Antibody variants against a Pseudomonas DNA breaking-rejoining protein

The target is a DNA breaking-rejoining protein from Pseudomonas: MKTWIAAVMVAMISLCAHAADTPAPRVEPIAFKAGVDSVVIKQSIKGNQTAEYTFNARAGQVLTVDFKPSKTSAYFNINAKGADSALFNGSIMGNHFLGPLPADGEYTVQVYLMRNAARRAEVASYALSVSLAQGDAAGAKTKR

The starting antibody Fv, with each chain numbered sequentially, is: VH: QVQLQESGPGLVKPSQTLSLTCSFSGFSLTGAGELVGWIRQPSGKGLEWLAYIWGVDIPTYNPSLKSRLTISKDTSKNQVSLKITSVTAADTAVYFCARSYTPSILYWGQGTLVTVSS VL: DIQMTQSTSSLSASVGDRVTITCRASQRINDNLAWYQQKPGKAVKLLIYYSDKLQSGVPSRFSGSGSGTDYTLTISSLQQEDFATYFCQQQRNFPLTFGQGTKLEIK

A model of the two together, with the target as the first chain:
Amino acid sequence: MKTWIAAVMVAMISLCAHAADTPAPRVEPIAFKAGVDSVVIKQSIKGNQTAEYTFNARAGQVLTVDFKPSKTSAYFNINAKGADSALFNGSIMGNHFLGPLPADGEYTVQVYLMRNAARRAEVASYALSVSLAQGDAAGAKTKR
Amino acid sequence: QVQLQESGPGLVKPSQTLSLTCSFSGFSLTGAGELVGWIRQPSGKGLEWLAYIWGVDIPTYNPSLKSRLTISKDTSKNQVSLKITSVTAADTAVYFCARSYTPSILYWGQGTLVTVSS
Amino acid sequence: DIQMTQSTSSLSASVGDRVTITCRASQRINDNLAWYQQKPGKAVKLLIYYSDKLQSGVPSRFSGSGSGTDYTLTISSLQQEDFATYFCQQQRNFPLTFGQGTKLEIK
Repeated sequence: MKTWIAAVMVAMISLCAHAADTPAPRVEPIAFKAGVDSVVIKQSIKGNQTAEYTFNARAGQVLTVDFKPSKTSAYFNINAKGADSALFNGSIMGNHFLGPLPADGEYTVQVYLMRNAARRAEVASYALSVSLAQGDAAGAKTKR
Repeated sequence: QVQLQESGPGLVKPSQTLSLTCSFSGFSLTGAGELVGWIRQPSGKGLEWLAYIWGVDIPTYNPSLKSRLTISKDTSKNQVSLKITSVTAADTAVYFCARSYTPSILYWGQGTLVTVSS
Repeated sequence: DIQMTQSTSSLSASVGDRVTITCRASQRINDNLAWYQQKPGKAVKLLIYYSDKLQSGVPSRFSGSGSGTDYTLTISSLQQEDFATYFCQQQRNFPLTFGQGTKLEIK
């Protein structure tokens, strides 16, 4: 299993924001290697920090997400860029997604802690597996 | 309460098209990780996914059979239909309709036997 | 395609026995594995999802375990109603493939 991280910066920080308690999201593009359709990301979040893993996809491409957090208060959502609501809400639907994506565009897998756990400054580690199939749900090959 | 019911011809002659209908109630097929699909089981053999249709109206076909399969949804009737062209004796099986949420199959129909025979 | 193998096609056991049924995937499936129970004349029933999560309404004598490519279903104390055929299914990639089934029979 190979993990690709476009920007590897371990910025260890409790930078307390003065004007807001919500830090900027940690944004990490996912690069899917040719012939390999998955990555595994092992990271952590604390408090109100979120992590956002971005990728581009075509309509009909099949996304698989597996989420194994250290705490039941950690969840993931799937968002399409420009959409008003999440495509998948992990706090309702659980830790696993498998399905075709509805449109061409950029997507984000967002990892976060539930509101109460975030307010308590809880820390969760996780293993996040993200897979984007080379073909779409109809069986045609697609390019990233 | 979720219910699924298969409807099919019982007997089909070789080379003809097999048409199956799944009528369901208790849910609307609209979600991205939600599907209704068809599974078959030949006598004494294992289970095989044939096709799914997702809440986002995308069909997915088993690649080994894709050239003979067409799945469609009729939202106004809460129905999902499957057609299998050019049937042979190898297509004799019990055909199940199933509802899945990403991707566990929570609800199965009772199955309908289709026999392909001259 | 991901192939699923249940090496035992038939297993004989008595009421009260502990029974273990195994399933192997041809590649890693990240716990994306479900177990189903099939009885003649009845709808197929989901028992376990995501490798080890018990579906609502399923008796606690059923449990799942495993990781990577190797998964098991365990029935801790077999009951009369548990004689059935059991299938695993991988849920990692399309097509969603099943094991061949293990028929659990009265000894």

All structures and binding effects here are computed predictions, and none should be taken as an experimental finding.

Our first mutant changes Y to N at heavy position 61, in CDR-H2, where the tyrosine has no lasting contact with the target. Can you tell me whether this improves affinity? No, predicted affinity is steady, and the starting design remains the parent sequence, the best so far on which each mutant is built. The pose shifts: heavy V56 reaches target P102 and heavy Y101 reaches target F88 and N89, while the light chain gives up contacts with target T64, K68 and S131. These changes may cancel.

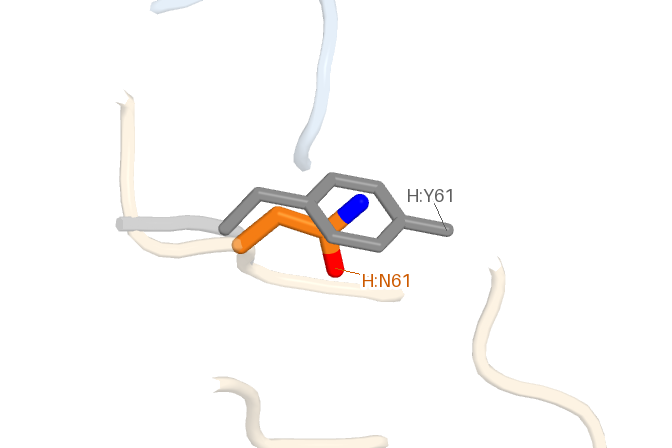
Heavy Y to N at position 61, with the old binder overlaid on the new pose, the old side chain gray and the new orange; target residues, blue in close-ups, are too distant to appear. In every panel, a dashed line is a polar contact in that particular model; some don't hold up in repeat predictions, and the text doesn't count them.

Light R92, in CDR-L3, hydrogen-bonds to target S131 and, through its backbone, to target T64. Where does R to Q at position 92 stand relative to the parent sequence? Level with it in predicted binding, so arginine stays. The glutamine only grazes target D66 and L98, but new contacts elsewhere, including a backbone hydrogen bond from light Q91 to target H96, may compensate.

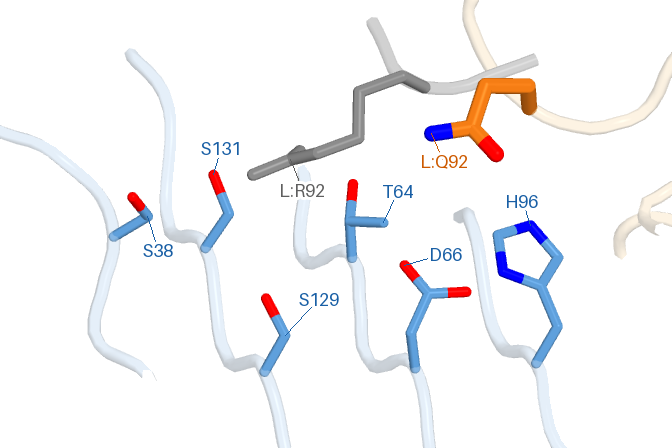
Light R to Q at position 92, with target T64, D66, H96 and S131.

Now take two heavy mutations together, W to F at position 54 in CDR-H2 and Y to Q at position 101 in CDR-H3. The tryptophan lies across target L98, G99 and P100, and the tyrosine rests on target M93. Does the pair cost us anything? No, it gains predicted binding and becomes the parent sequence. Heavy F54 still covers target G99 and P100, while heavy Q101 has no regular partner. Heavy V56 meets target P102 and light Q91 bonds to target H96, though light R92 loses target S131. A smaller ring may sit better on the glycine and proline, but we cannot credit either mutation alone.

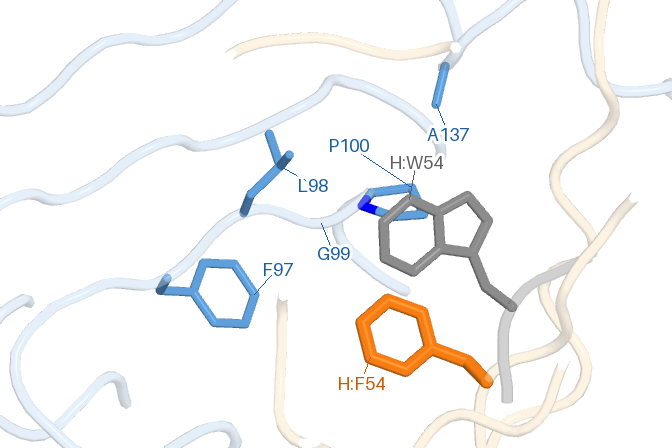
Heavy W to F at position 54, with target L98, G99 and P100.

Light D31, in CDR-L1, forms a salt bridge with target K68, and light F94, in CDR-L3, nestles against target V62, L98, G99 and A138. Would D to L at position 31, with F to Y at position 94, tighten or loosen the grip? Loosen it, the prediction says, and neither is kept. The leucine merely brushes target K68, and the tyrosine retains only target V62 and L98. The lost charge pair could be responsible, as could a hydroxyl in a greasy patch.

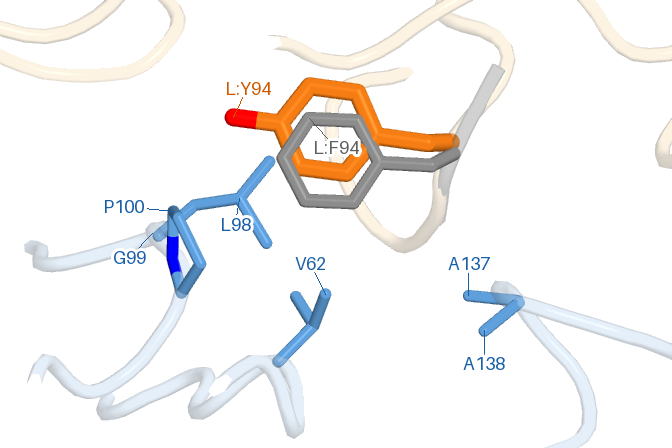
Light F to Y at position 94, with target V62, L98, G99 and A138.

Light Q91, in CDR-L3, makes that backbone hydrogen bond to target H96. Does Q to N at position 91 lose affinity? No, modelled affinity is preserved, and the parent sequence stands. Asparagine makes the same bond, plausibly because a backbone contact depends little on side-chain length. Heavy Y61 also picks up target G139, without evident benefit.

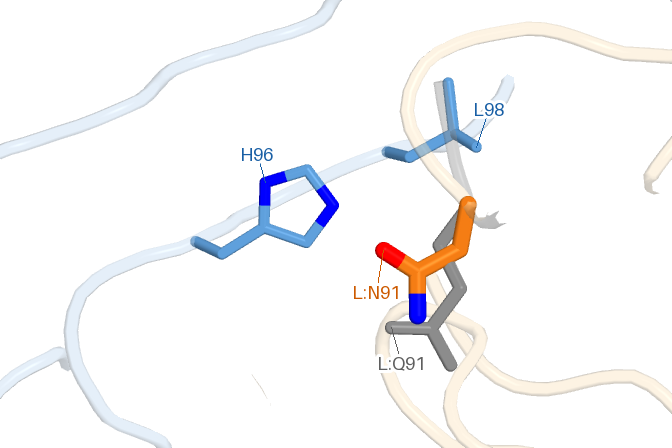
Light Q to N at position 91, with target H96 and L98.

Return to light R92, which in this parent sequence hydrogen-bonds to target T64. Would you say R to K at position 92 improves affinity? No, predicted affinity drops, and we keep arginine. Lysine preserves the charge but only skims target T64 and L98. The lost bond may matter, although glutamine shed it earlier without penalty, so the contacts do not fully explain this.

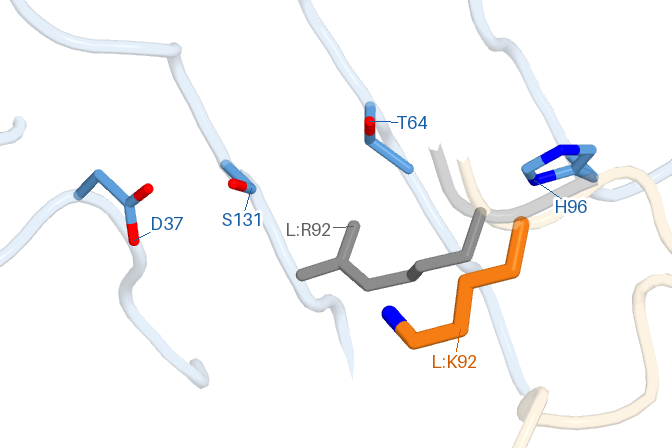
Light R to K at position 92, with target D37, T64, H96 and S131.

Further along CDR-L3, light P95 just reaches target A138. Where does P to M at position 95 place us? Behind the parent sequence in computed binding, so proline stays. Methionine finds no stable contact and the pose moves. Heavy P103 replaces heavy T102 against target F97, heavy V56 leaves target P102, and light N32 leaves target H96. Proline restricts the backbone, so its likely job is to shape the loop.

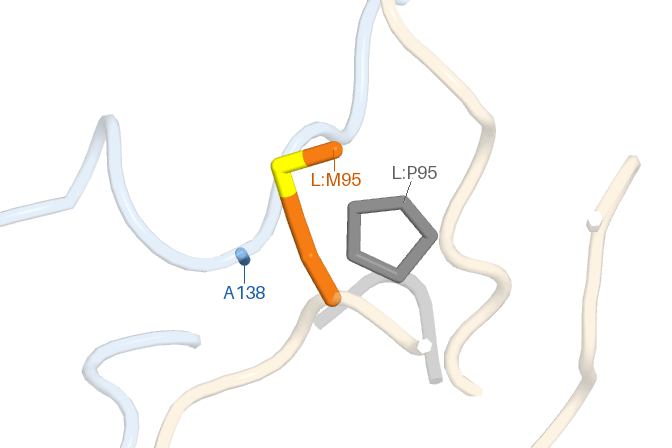
Light P to M at position 95, with target A138.

Heavy A32, in CDR-H1, sits against target L87. Does A to I at position 32 cost us any binding? No cost is predicted; binding holds, and the parent sequence is unchanged. Isoleucine extends from target L87 to F97 and P102, while heavy F54 slips off target G99. There seems to be room for more hydrophobic bulk, but no net reward.

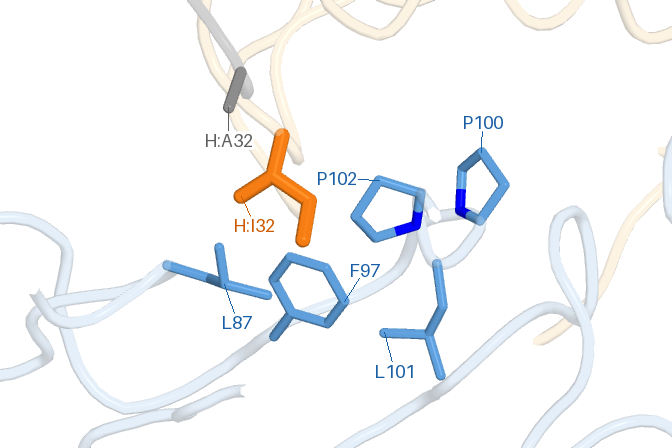
Heavy A to I at position 32, with the old binder overlaid on the new pose, beside target L87, F97 and P102.

Heavy P103, in CDR-H3, presses against target H96 and L98. Would P to G at position 103 tighten or loosen the grip? Tighten it, by prediction, and this mutant becomes the parent sequence. Glycine hardly meets either residue, and heavy F54 loses target G99, so added contact is not the explanation. Perhaps removing the ring relieves crowding or lets the loop adopt a more comfortable shape.

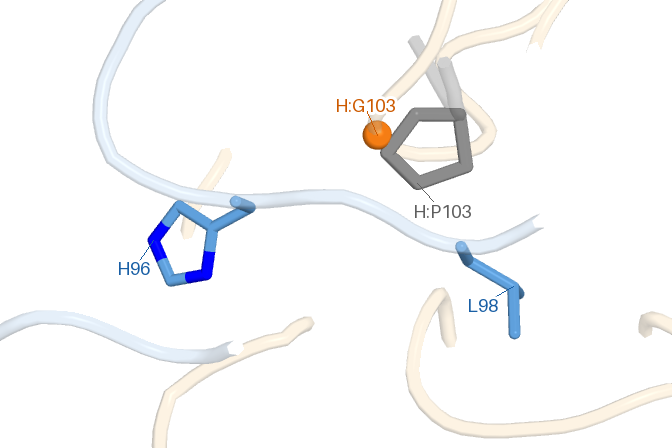
Heavy P to G at position 103, with target H96 and L98.

Heavy Y61 now leans on target K141 and shares a backbone-to-backbone hydrogen bond with target G139. Does Y to E at position 61 lose affinity? No, affinity is expected to be preserved, and tyrosine stays. Glutamate holds neither contact, while light R92 gains a salt bridge to target D66. Together with the asparagine mutant, this suggests that position 61 contributes little.

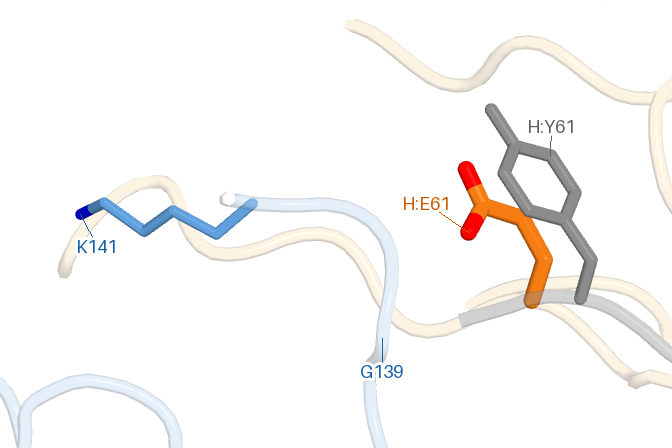
Heavy Y to E at position 61, with target G139 and K141.

Consider heavy G103 again, in faint contact with target H96 and L98. Can you tell me whether G to L at position 103 improves affinity? No, predicted affinity drops sharply, and glycine is retained. Leucine does settle against target L98, and heavy T102 reaches target M93, but light N30 loses its hydrogen bond to target D66. Since glycine beats both proline and leucine, this spot probably needs smallness or backbone freedom more than hydrophobic contact.

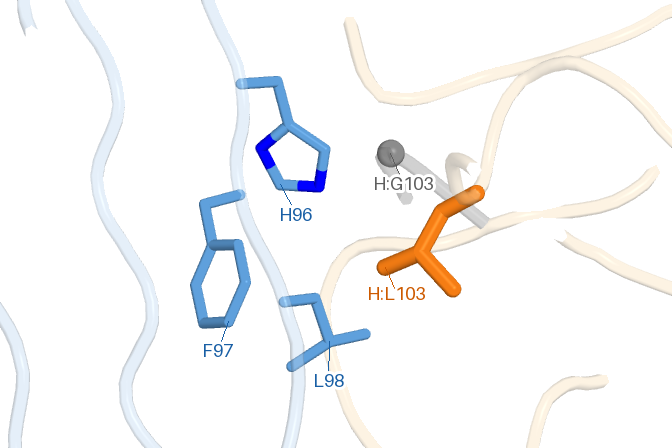
Heavy G to L at position 103, with target H96, F97 and L98.

Heavy L35, in CDR-H1, makes no consistent contact with the target. Where does L to A at position 35 stand against the parent sequence? Ahead of it in predicted binding, so we carry it forward. Alanine does not engage the target either, yet heavy F54 regains target G99, heavy I58 reaches target P102, and heavy T102 meets target H96. The effect looks indirect, with a smaller side chain perhaps letting neighbouring loops settle.

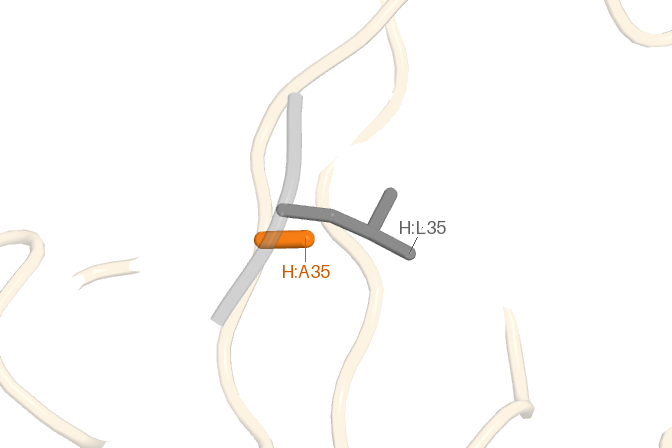
Heavy L to A at position 35, with no target residue near enough to draw.

Heavy F54 rests on target G99 and P100, while light R92 now has a salt bridge to target D66 and a backbone hydrogen bond to target T64. Does F to H at heavy position 54, with R to K at light position 92, cost us anything? No, computed binding holds, and the parent sequence stays. Histidine keeps target P100, lysine keeps the arginine's interactions, and light N32 gains target H96. The salt bridge may explain why lysine is tolerated this time, but the paired mutation leaves that uncertain.

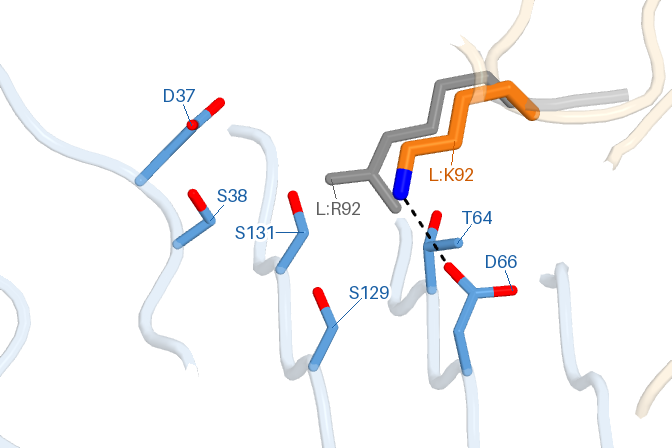
Light R to K at position 92, with target T64, D66, S129 and S131.

Heavy E34, in CDR-H1, lies against target M93. Would E to D at position 34 tighten or loosen the grip? Likely neither, according to the prediction, so glutamate remains. The shorter aspartate scarcely reaches target M93, while light N30 and N32 gain packing against target D66 and H96, respectively. Either the methionine contact is minor or those gains offset it.

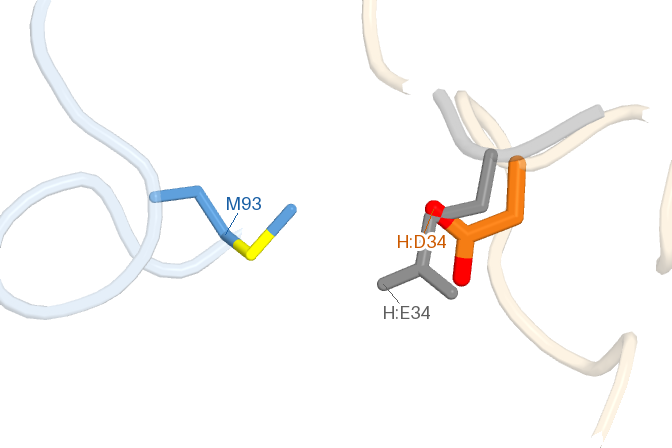
Heavy E to D at position 34, with target M93.

The best design overall carries four heavy mutations: L to A at position 35, W to F at position 54, Y to Q at position 101 and P to G at position 103. It is predicted to bind far better than the start, and its interface is modelled with confidence.

Its sequence is: VH: QVQLQESGPGLVKPSQTLSLTCSFSGFSLTGAGEAVGWIRQPSGKGLEWLAYIFGVDIPTYNPSLKSRLTISKDTSKNQVSLKITSVTAADTAVYFCARSQTGSILYWGQGTLVTVSS VL: DIQMTQSTSSLSASVGDRVTITCRASQRINDNLAWYQQKPGKAVKLLIYYSDKLQSGVPSRFSGSGSGTDYTLTISSLQQEDFATYFCQQQRNFPLTFGQGTKLEIK

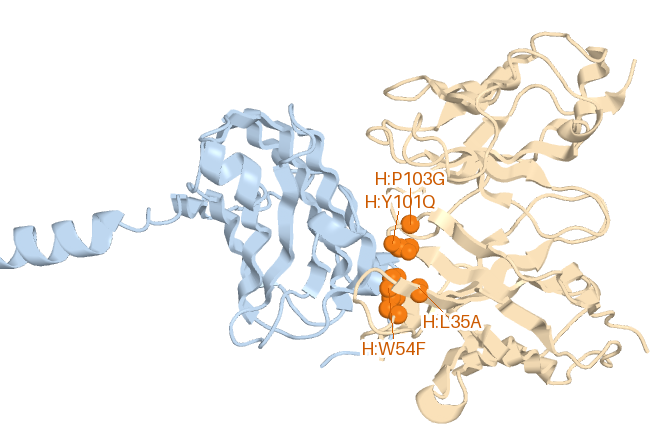
The whole final complex, with the target pale blue, the binder pale orange and the side chains that differ from the start as orange spheres.

So what does this target want from a binder? The predictions favor mostly nonpolar cover for target H96 through P102, supplied by heavy F54, V56, I58 and T102 and by light Y50 and F94, the last also reaching target V62. Alongside, heavy A32 meets target L87 and F97, and heavy E34 and Q101 meet target M93. For target T64, D66 and K68, they favor polar partners on the light chain: hydrogen-bonding N30 and N32, acidic D31, and R92, where glutamine also serves and lysine is less dependable.

The predictions also favor small residues where the loops seem to need room, glycine at heavy 103 and alanine at heavy 35, while keeping proline at light 95. Heavy 32, 34 and 61 and light 91 tolerate the substitutions tried. What they disfavor is replacing light D31 and F94 together with leucine and tyrosine and, above all, a bulky side chain such as leucine at heavy 103.